Researcher: The target is urease subunit gamma 1. Its sequence is: MNLTPREKDKLLIAMAAMVARRRLERGVKLNHPEAIALVSDFVVEGARDGRTVAELMEAGAHVITREQVMDGVAEMIRDIQVEATFPDGTKLVTVHEPIR

The starting design is a 93-residue minibinder: SKLEKELQRDLKEGMRIYNSLSKKDKKILGVILEKVLENPGITEKQIIKEVKKDLAKEFPGISDKKILKLFKTGKLFRKILVMNKEVEAKKNQ

Folding the sequences together gives this model.
Amino acid sequence: MNLTPREKDKLLIAMAAMVARRRLERGVKLNHPEAIALVSDFVVEGARDGRTVAELMEAGAHVITREQVMDGVAEMIRDIQVEATFPDGTKLVTVHEPIR
Amino acid sequence: SKLEKELQRDLKEGMRIYNSLSKKDKKILGVILEKVLENPGITEKQIIKEVKKDLAKEFPGISDKKILKLFKTGKLFRKILVMNKEVEAKKNQ
């Protein structure tokens, strides 16, 4: 998914990510939209925390593993583009091959 | 529309609340949101019991007051999700 989320989408993503995180804690494998939400929220929250674009691009690819998603999901997601607000402005973060 | 305007208002309030929460509170809210989504009729007594049960080890001192405050937020978040579904359904017709 190469489209950047709008501000309203960020709360919806955060809510989906909260539920997805709970599912992982219970040992449930994530589907495609849950995986997208979790990585996207990680980037958005990291940007708010003041982490750099370079840090988030790298760390975002280690948020979830292939074992934590349903079969085929990792191959369906080649990159995730996230518009995130950093202390110094809004920037685009691209996470390549986010599920390894 | 009236529904879209209500959704926008609730989204702004929800985002304000979400951004004000600590990482600990966000985790507690995630537990609450999951339970509210699974059981929309869950009561205050039930949510207190469920949260304390699920988070006894990680957060053993959670007060009833904190749970009930985050429960209000969880219900707002469910309302937002329901309204967003309705708005999206109308756009696809």

Where does it sit?

Modeller: On a mostly helical surface, where target Leu11, Met15, Met18 and Val19 form a nonpolar patch flanked by Lys8 at one end and Arg22, Arg23 and Arg26 at the other. All structures and binding effects here are inferred by computation, not observed.

Researcher: Binder Leu33, in helix 2, rests against target Met15 and Val19. What does Leu33 to Phe do?

Modeller: It is computed to be favorable. The ring keeps both contacts and reaches target Met18 too, probably covering the patch more fully. This mutant becomes the parent sequence, the one on which substitutions are made and judged.

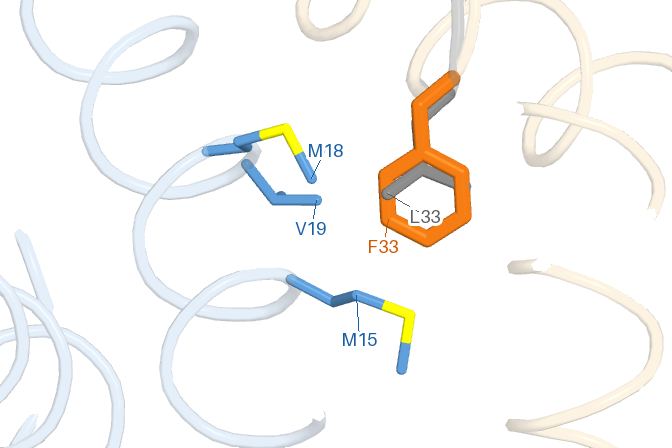
Leu33 to Phe, with the old side chain gray, the new one orange, and target Met15, Met18 and Val19 blue. Each close-up shows one of several predicted models, with close polar atoms joined by dashes; the text goes by what most predictions agree on, which may be fewer bonds.

Researcher: In helix 1, binder Met15 touches target Lys10 and Leu11. What about Met15 to Ala?

Modeller: That is computed to be neutral, so the parent sequence stays. Alanine only grazes target Leu11, which suggests that the methionine's contacts contribute little.

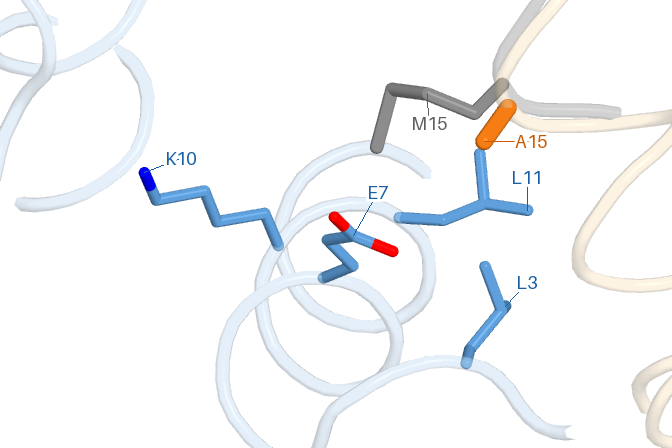
Binder Met15 to Ala, near target Lys10 and Leu11.

Researcher: Take Lys26 to Arg, Phe33 to Val and Phe77 to Ile together. Lys26 pairs with target Glu45, Phe33 covers the patch, and Phe77 touches target Leu11, Met15 and Met18.

Modeller: The mutant is computed to be strongly unfavorable. Arg26 keeps the salt bridge but lies near target Arg48, another positive charge. Val33 and Ile77 reach only target Met15, the valine faintly. Lost nonpolar coverage is a likely cause, though no substitution is isolated.

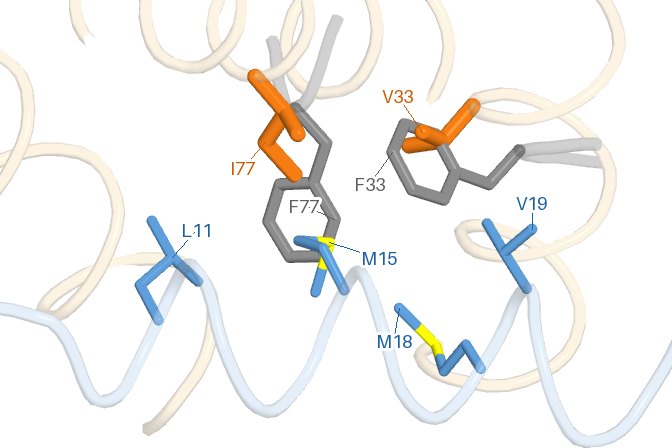
Phe77 to Ile and Phe33 to Val, with target Leu11, Met15, Met18 and Val19.

Researcher: And Lys12 to Ala, Arg16 to Lys, Leu76 to Lys and Phe77 to Tyr? Lys12 hydrogen-bonds to the backbone of target Met1, Phe77 lies on the patch, and the others have no stable contact.

Modeller: Together they are computed to be neutral and are not kept. Ala12 loses target Met1, both new lysines stay off the interface, and Tyr77 preserves the ring's contacts, so either aromatic residue seems acceptable there.

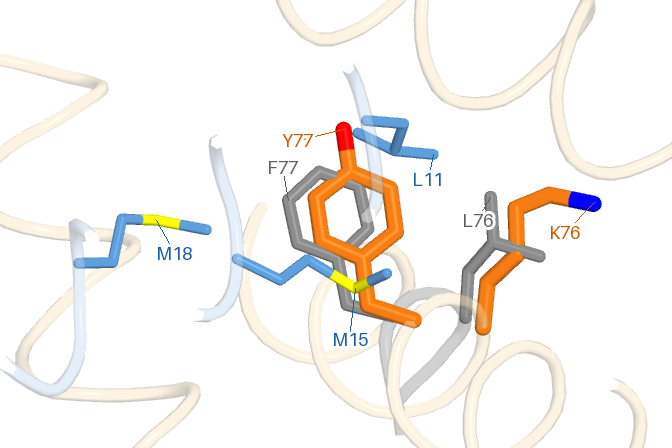
Phe77 to Tyr and Leu76 to Lys, with target Leu11, Met15 and Met18.

Researcher: What about Phe33 to Asp, where the ring meets target Met15, Met18 and Val19?

Modeller: It is computed to be strongly unfavorable, and the binder can no longer be placed reliably. Burying a carboxylate against nonpolar side chains strips away its water without supplying a partner, which probably explains this.

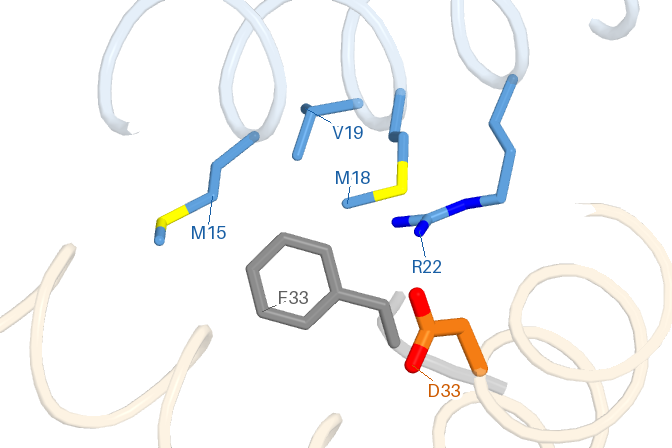
Phe33 to Asp, with target Met15, Met18, Val19 and Arg22.

Researcher: Consider Glu34 to Ile, Leu37 to Met and Phe77 to Ser. Glu34 forms salt bridges with target Arg22 and Arg26, Leu37 brushes target Val19, and Phe77 sits on the patch.

Modeller: This combination is computed to be highly unfavorable, leaving no dependable model of the complex. Removing both a charge partner and an aromatic ring could account for it, but their shares are unknown.

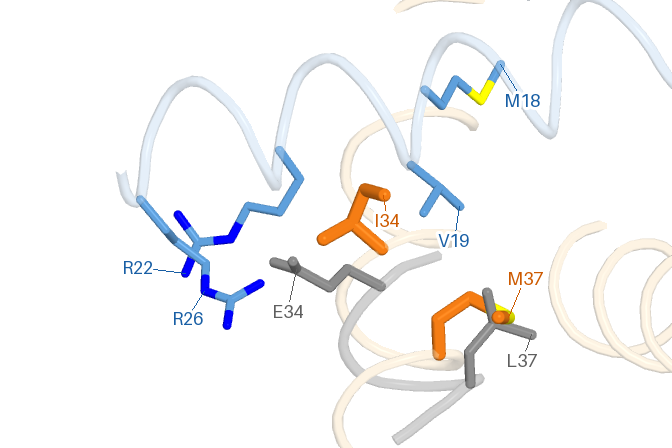
Glu34 to Ile and Leu37 to Met, with target Val19, Arg22 and Arg26.

Researcher: Binder Gly14 only just reaches target Leu11. How does Gly14 to Ala fare?

Modeller: Adding the methyl group is computed to be unfavorable. Alanine still scarcely meets target Leu11, while binder Phe77 loses that residue and binder Asn84 loses target Leu12. It may disturb its neighbors without reaching far enough to compensate.

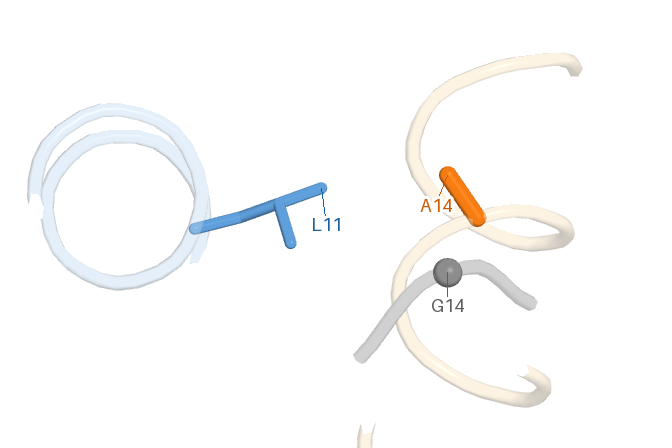
Gly14 to Ala, beside target Leu11.

Researcher: What of Lys5 to Ala, Gly14 to Leu and Phe77 to Tyr? Lys5 has no lasting contact, Gly14 grazes target Leu11, and Phe77 touches target Leu11, Met15 and Met18.

Modeller: The mutant is computed to be favorable and becomes the parent sequence. Leu14 lies against target Leu11 and Met15, Tyr77 retains only target Met15, and Ala5 stays clear. Binder Lys12 also gains a hydrogen bond to target Asn2. Leucine plausibly spans a gap that alanine cannot, although the gain belongs to the three substitutions together.

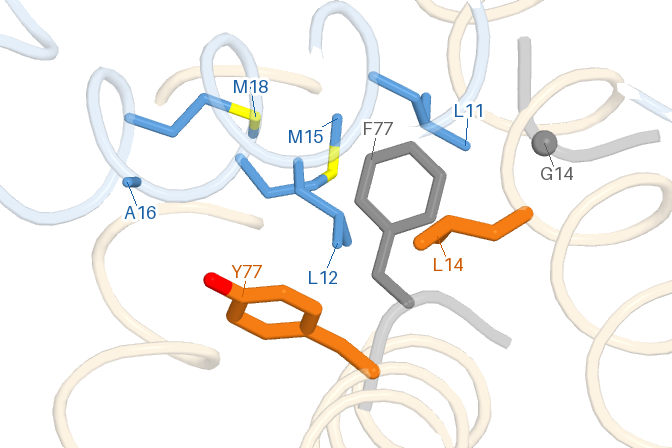
Phe77 to Tyr and Gly14 to Leu, with target Leu11, Met15 and Met18.

Researcher: Binder Asn84, in helix 4, now hydrogen-bonds to target Lys8. What happens with Asn84 to Ser?

Modeller: That substitution is computed to be unfavorable. Serine makes no persistent contact, and binder Glu88 loses its salt bridge to target Lys8 as well. Serine is probably too short to hold the lysine in place.

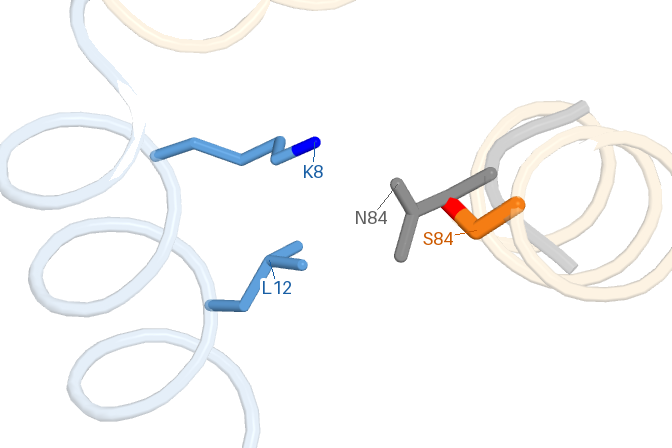
Asn84 to Ser, with target Lys8 and Leu12.

Researcher: How about Lys12 to Asp, Leu29 to Val and Glu38 to Asp? Lys12 contacts the target's first three residues, Leu29 touches target Met18, and Glu38 pairs with target Arg23 and Arg26.

Modeller: The set is computed to be strongly unfavorable, with the binder's position uncertain. Shortening residue 12 and reversing its charge may disrupt contact with the target's N-terminus, but the other substitutions could contribute.

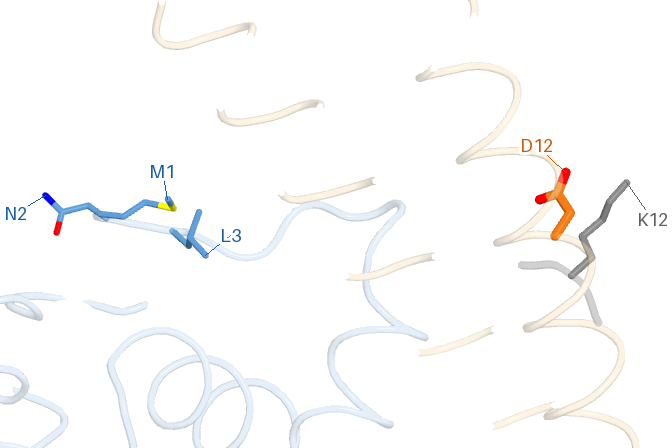
Lys12 to Asp, with target Met1, Asn2 and Leu3.

Researcher: And Gln8 to Leu, Met15 to Leu and Glu34 to Gln? Gln8 hydrogen-bonds to the backbone of target Leu3, binder Met15 touches target Leu3 and Leu11, and Glu34 pairs with target Arg23 and Arg26.

Modeller: They are computed to be very unfavorable, and no trustworthy arrangement emerges. Leucine's side chain cannot hydrogen-bond and glutamine lacks glutamate's charge, so polar anchors at both ends of the site may be weakened.

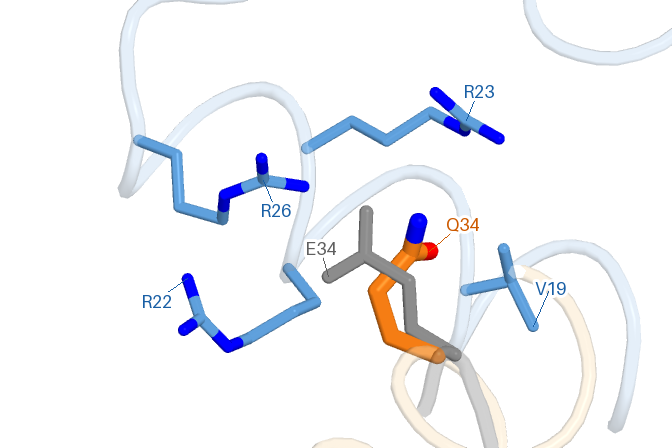
Glu34 to Gln, with target Val19, Arg22, Arg23 and Arg26.

Researcher: Binder Lys26 now just skims target Met18. What does Lys26 to Glu do?

Modeller: The charge reversal is computed to be neutral and is not carried forward. Glu26 settles against target Met18, but the sign of the charge here seems to matter little.

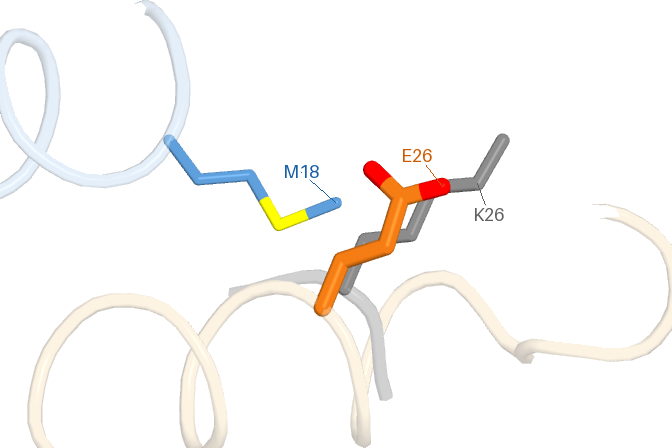
Lys26 to Glu, beside target Met18.

Researcher: Take Tyr18 to Ile, Lys26 to Trp, Phe33 to Val and Ile80 to Met. Tyr18 touches target Ala14, Met15 and Met18, and Phe33 covers the patch. Lys26 and Ile80 graze target Met18 and Leu12, respectively.

Modeller: This mutant is computed to be strongly unfavorable, with no reliable placement. Losing two rings from the patch is a plausible cause, though the bulky tryptophan could also interfere.

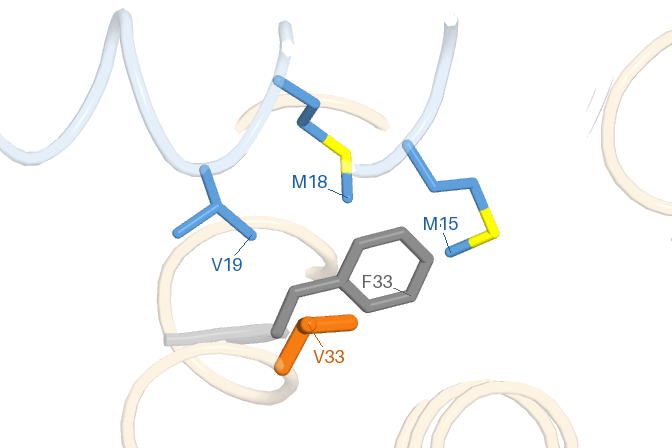
Phe33 to Val, with target Met15, Met18 and Val19.

Researcher: What about Lys27 to Asn, Val31 to Gln, Phe33 to Val and Leu37 to Ala? Lys27 pairs with target Glu25, Val31 touches target Arg22, Phe33 spans the patch, and Leu37 brushes target Val19.

Modeller: The result is computed to be highly unfavorable. Gln31 adds a hydrogen bond to target Arg22, but Asn27 and Ala37 lose contact, and Val33 retains only target Val19. Valine again looks too short to cover the methionines, although it never appears alone.

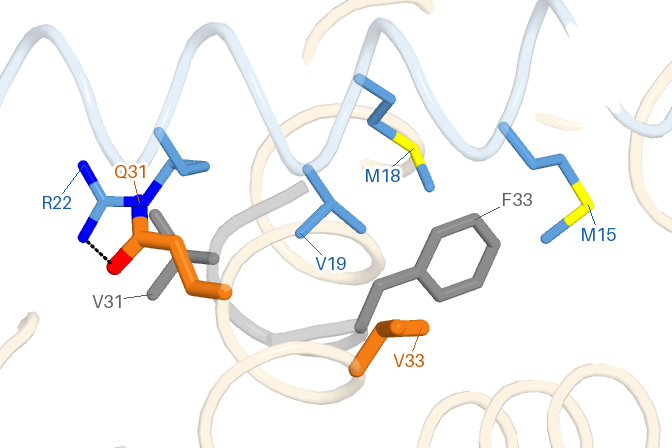
Phe33 to Val and Val31 to Gln, with target Met15, Met18, Val19 and Arg22.

Researcher: And Phe33 to Met, at that same spot on target Met15, Met18 and Val19?

Modeller: It is computed to be neutral, so the parent sequence keeps Phe33. Methionine reaches all three residues, suggesting that nonpolar reach matters more than aromaticity.

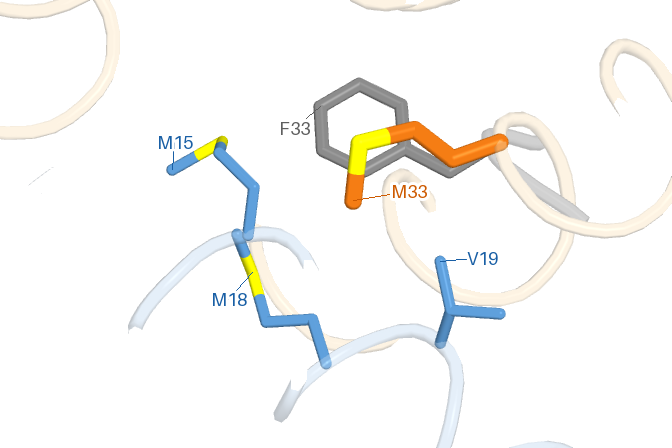
Phe33 to Met, with target Met15, Met18 and Val19.

Researcher: Binder Met15 currently touches target Leu3 and Leu11. How does Met15 to Ala fare in this parent sequence?

Modeller: Again it is computed to be neutral and is left out. Alanine keeps target Leu11 and loses Leu3, apparently a dispensable contact for this position.

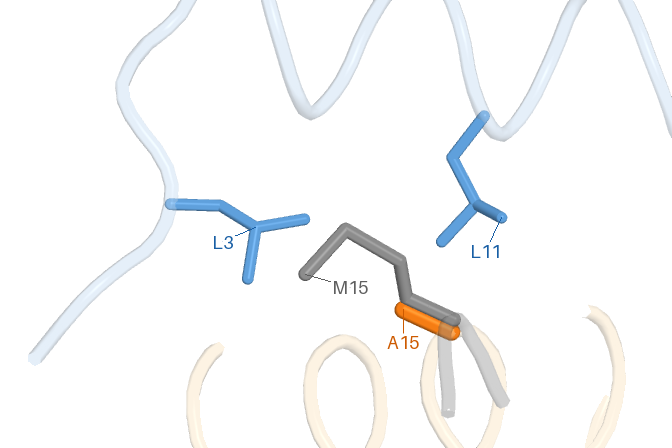
Binder Met15 to Ala, with target Leu3 and Leu11.

Researcher: Binder Leu14 lies against target Leu11 and Met15. What about Leu14 to Arg?

Modeller: Arginine is computed to be strongly unfavorable. It keeps only target Leu11, the binder shifts, and binder Gln8 loses its hydrogen bond to target Leu3. The charged tip probably suits this nonpolar surface poorly, so length alone seems insufficient.

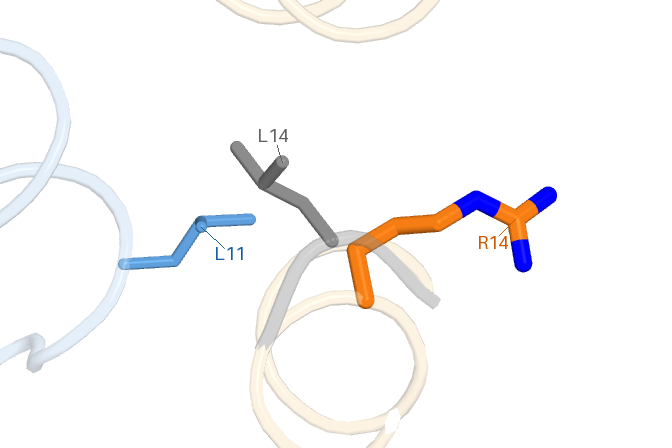
Leu14 to Arg beside target Leu11, with the old binder superimposed on the new pose.

Researcher: Consider Glu13 to Lys, Lys26 to Glu, Phe33 to Met and Glu38 to Asp. Glu13 has no stable contact, Lys26 skims target Met18, Phe33 covers the patch, and Glu38 pairs with target Arg23 and Arg26.

Modeller: Together they are computed to be favorable, and all four enter the parent sequence. Met33 and Asp38 preserve the old contacts, Glu26 rests on target Met18, and Lys13 stays off the interface. Binder Leu37 meets target Val19 more fully, while binder Leu29 loses target Met18. The substitutions at 26 and 33 are each neutral alone, and the contacts do not clearly explain the gain.

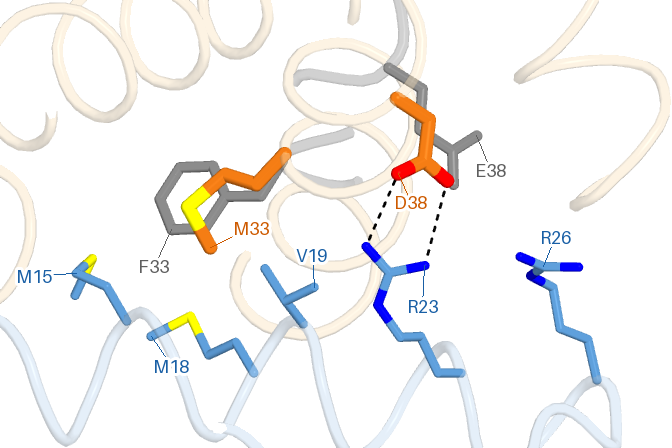
Phe33 to Met and Glu38 to Asp, with target Met15, Met18, Val19, Arg23 and Arg26.

Researcher: What of Ser20 to Ala, Glu26 to Lys, Met33 to Phe and Leu76 to Lys? Glu26 touches target Met18, Met33 covers the patch, and the other two make no lasting contact.

Modeller: The mutant is computed to be strongly unfavorable, and its placement is uncertain. The contacts offer no clear reason: Lys26 and Phe33 belong to an earlier parent sequence, and Lys76 appears in a neutral mutant. Ala20 or the combination may be responsible.

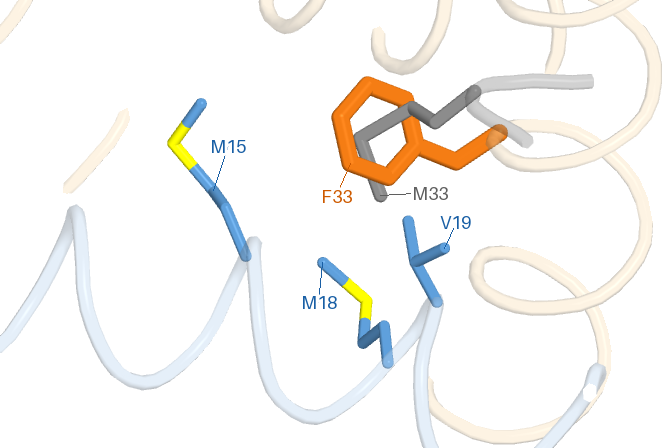
Met33 to Phe, with target Met15, Met18 and Val19.

Researcher: Which design is best overall?

Modeller: The one carrying Ala5, Lys13, Leu14, Glu26, Met33, Asp38 and Tyr77. It is computed to be far more favorable than the start, with a confidently predicted interface. Its sequence is: SKLEAELQRDLKKLMRIYNSLSKKDEKILGVIMEKVLDNPGITEKQIIKEVKKDLAKEFPGISDKKILKLFKTGKLYRKILVMNKEVEAKKNQ

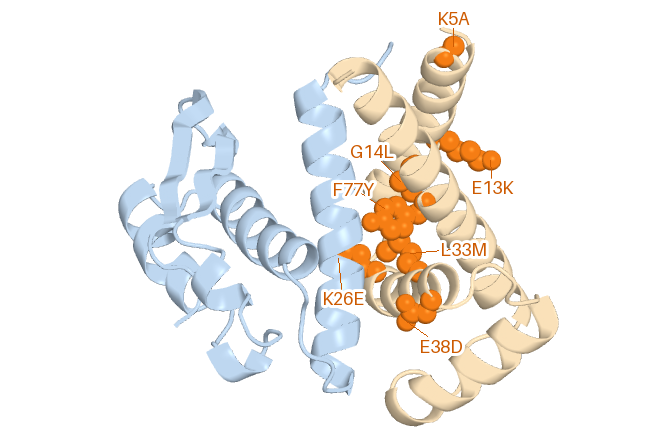
The final complex, with the target pale blue, the binder pale orange, and side chains that differ from the start as orange spheres.

Researcher: So what does this target want from a binder?

Modeller: The predictions favor long nonpolar side chains over the central patch: Phe or Met at binder position 33, and probably Leu at 14. Aromatic rings at binder 18 and 77 also seem useful, though they are only removed alongside other substitutions.

At the edges, the predictions favor polar partners. Binder Asn84 and Glu88 engage target Lys8, acidic residues at binder 34 and 38 face the target's arginine cluster, and binder Gln8 and Lys12 hold its N-terminus. Among these, only Asn84 is supported by a single substitution. Binder position 15 tolerates alanine, and 26 can take either charge in at least one background.

The things to avoid are charge on the patch, as with Asp33 or Arg14, and side chains that seem too short to reach their partners, such as Ala14, Ser84 and probably Val33.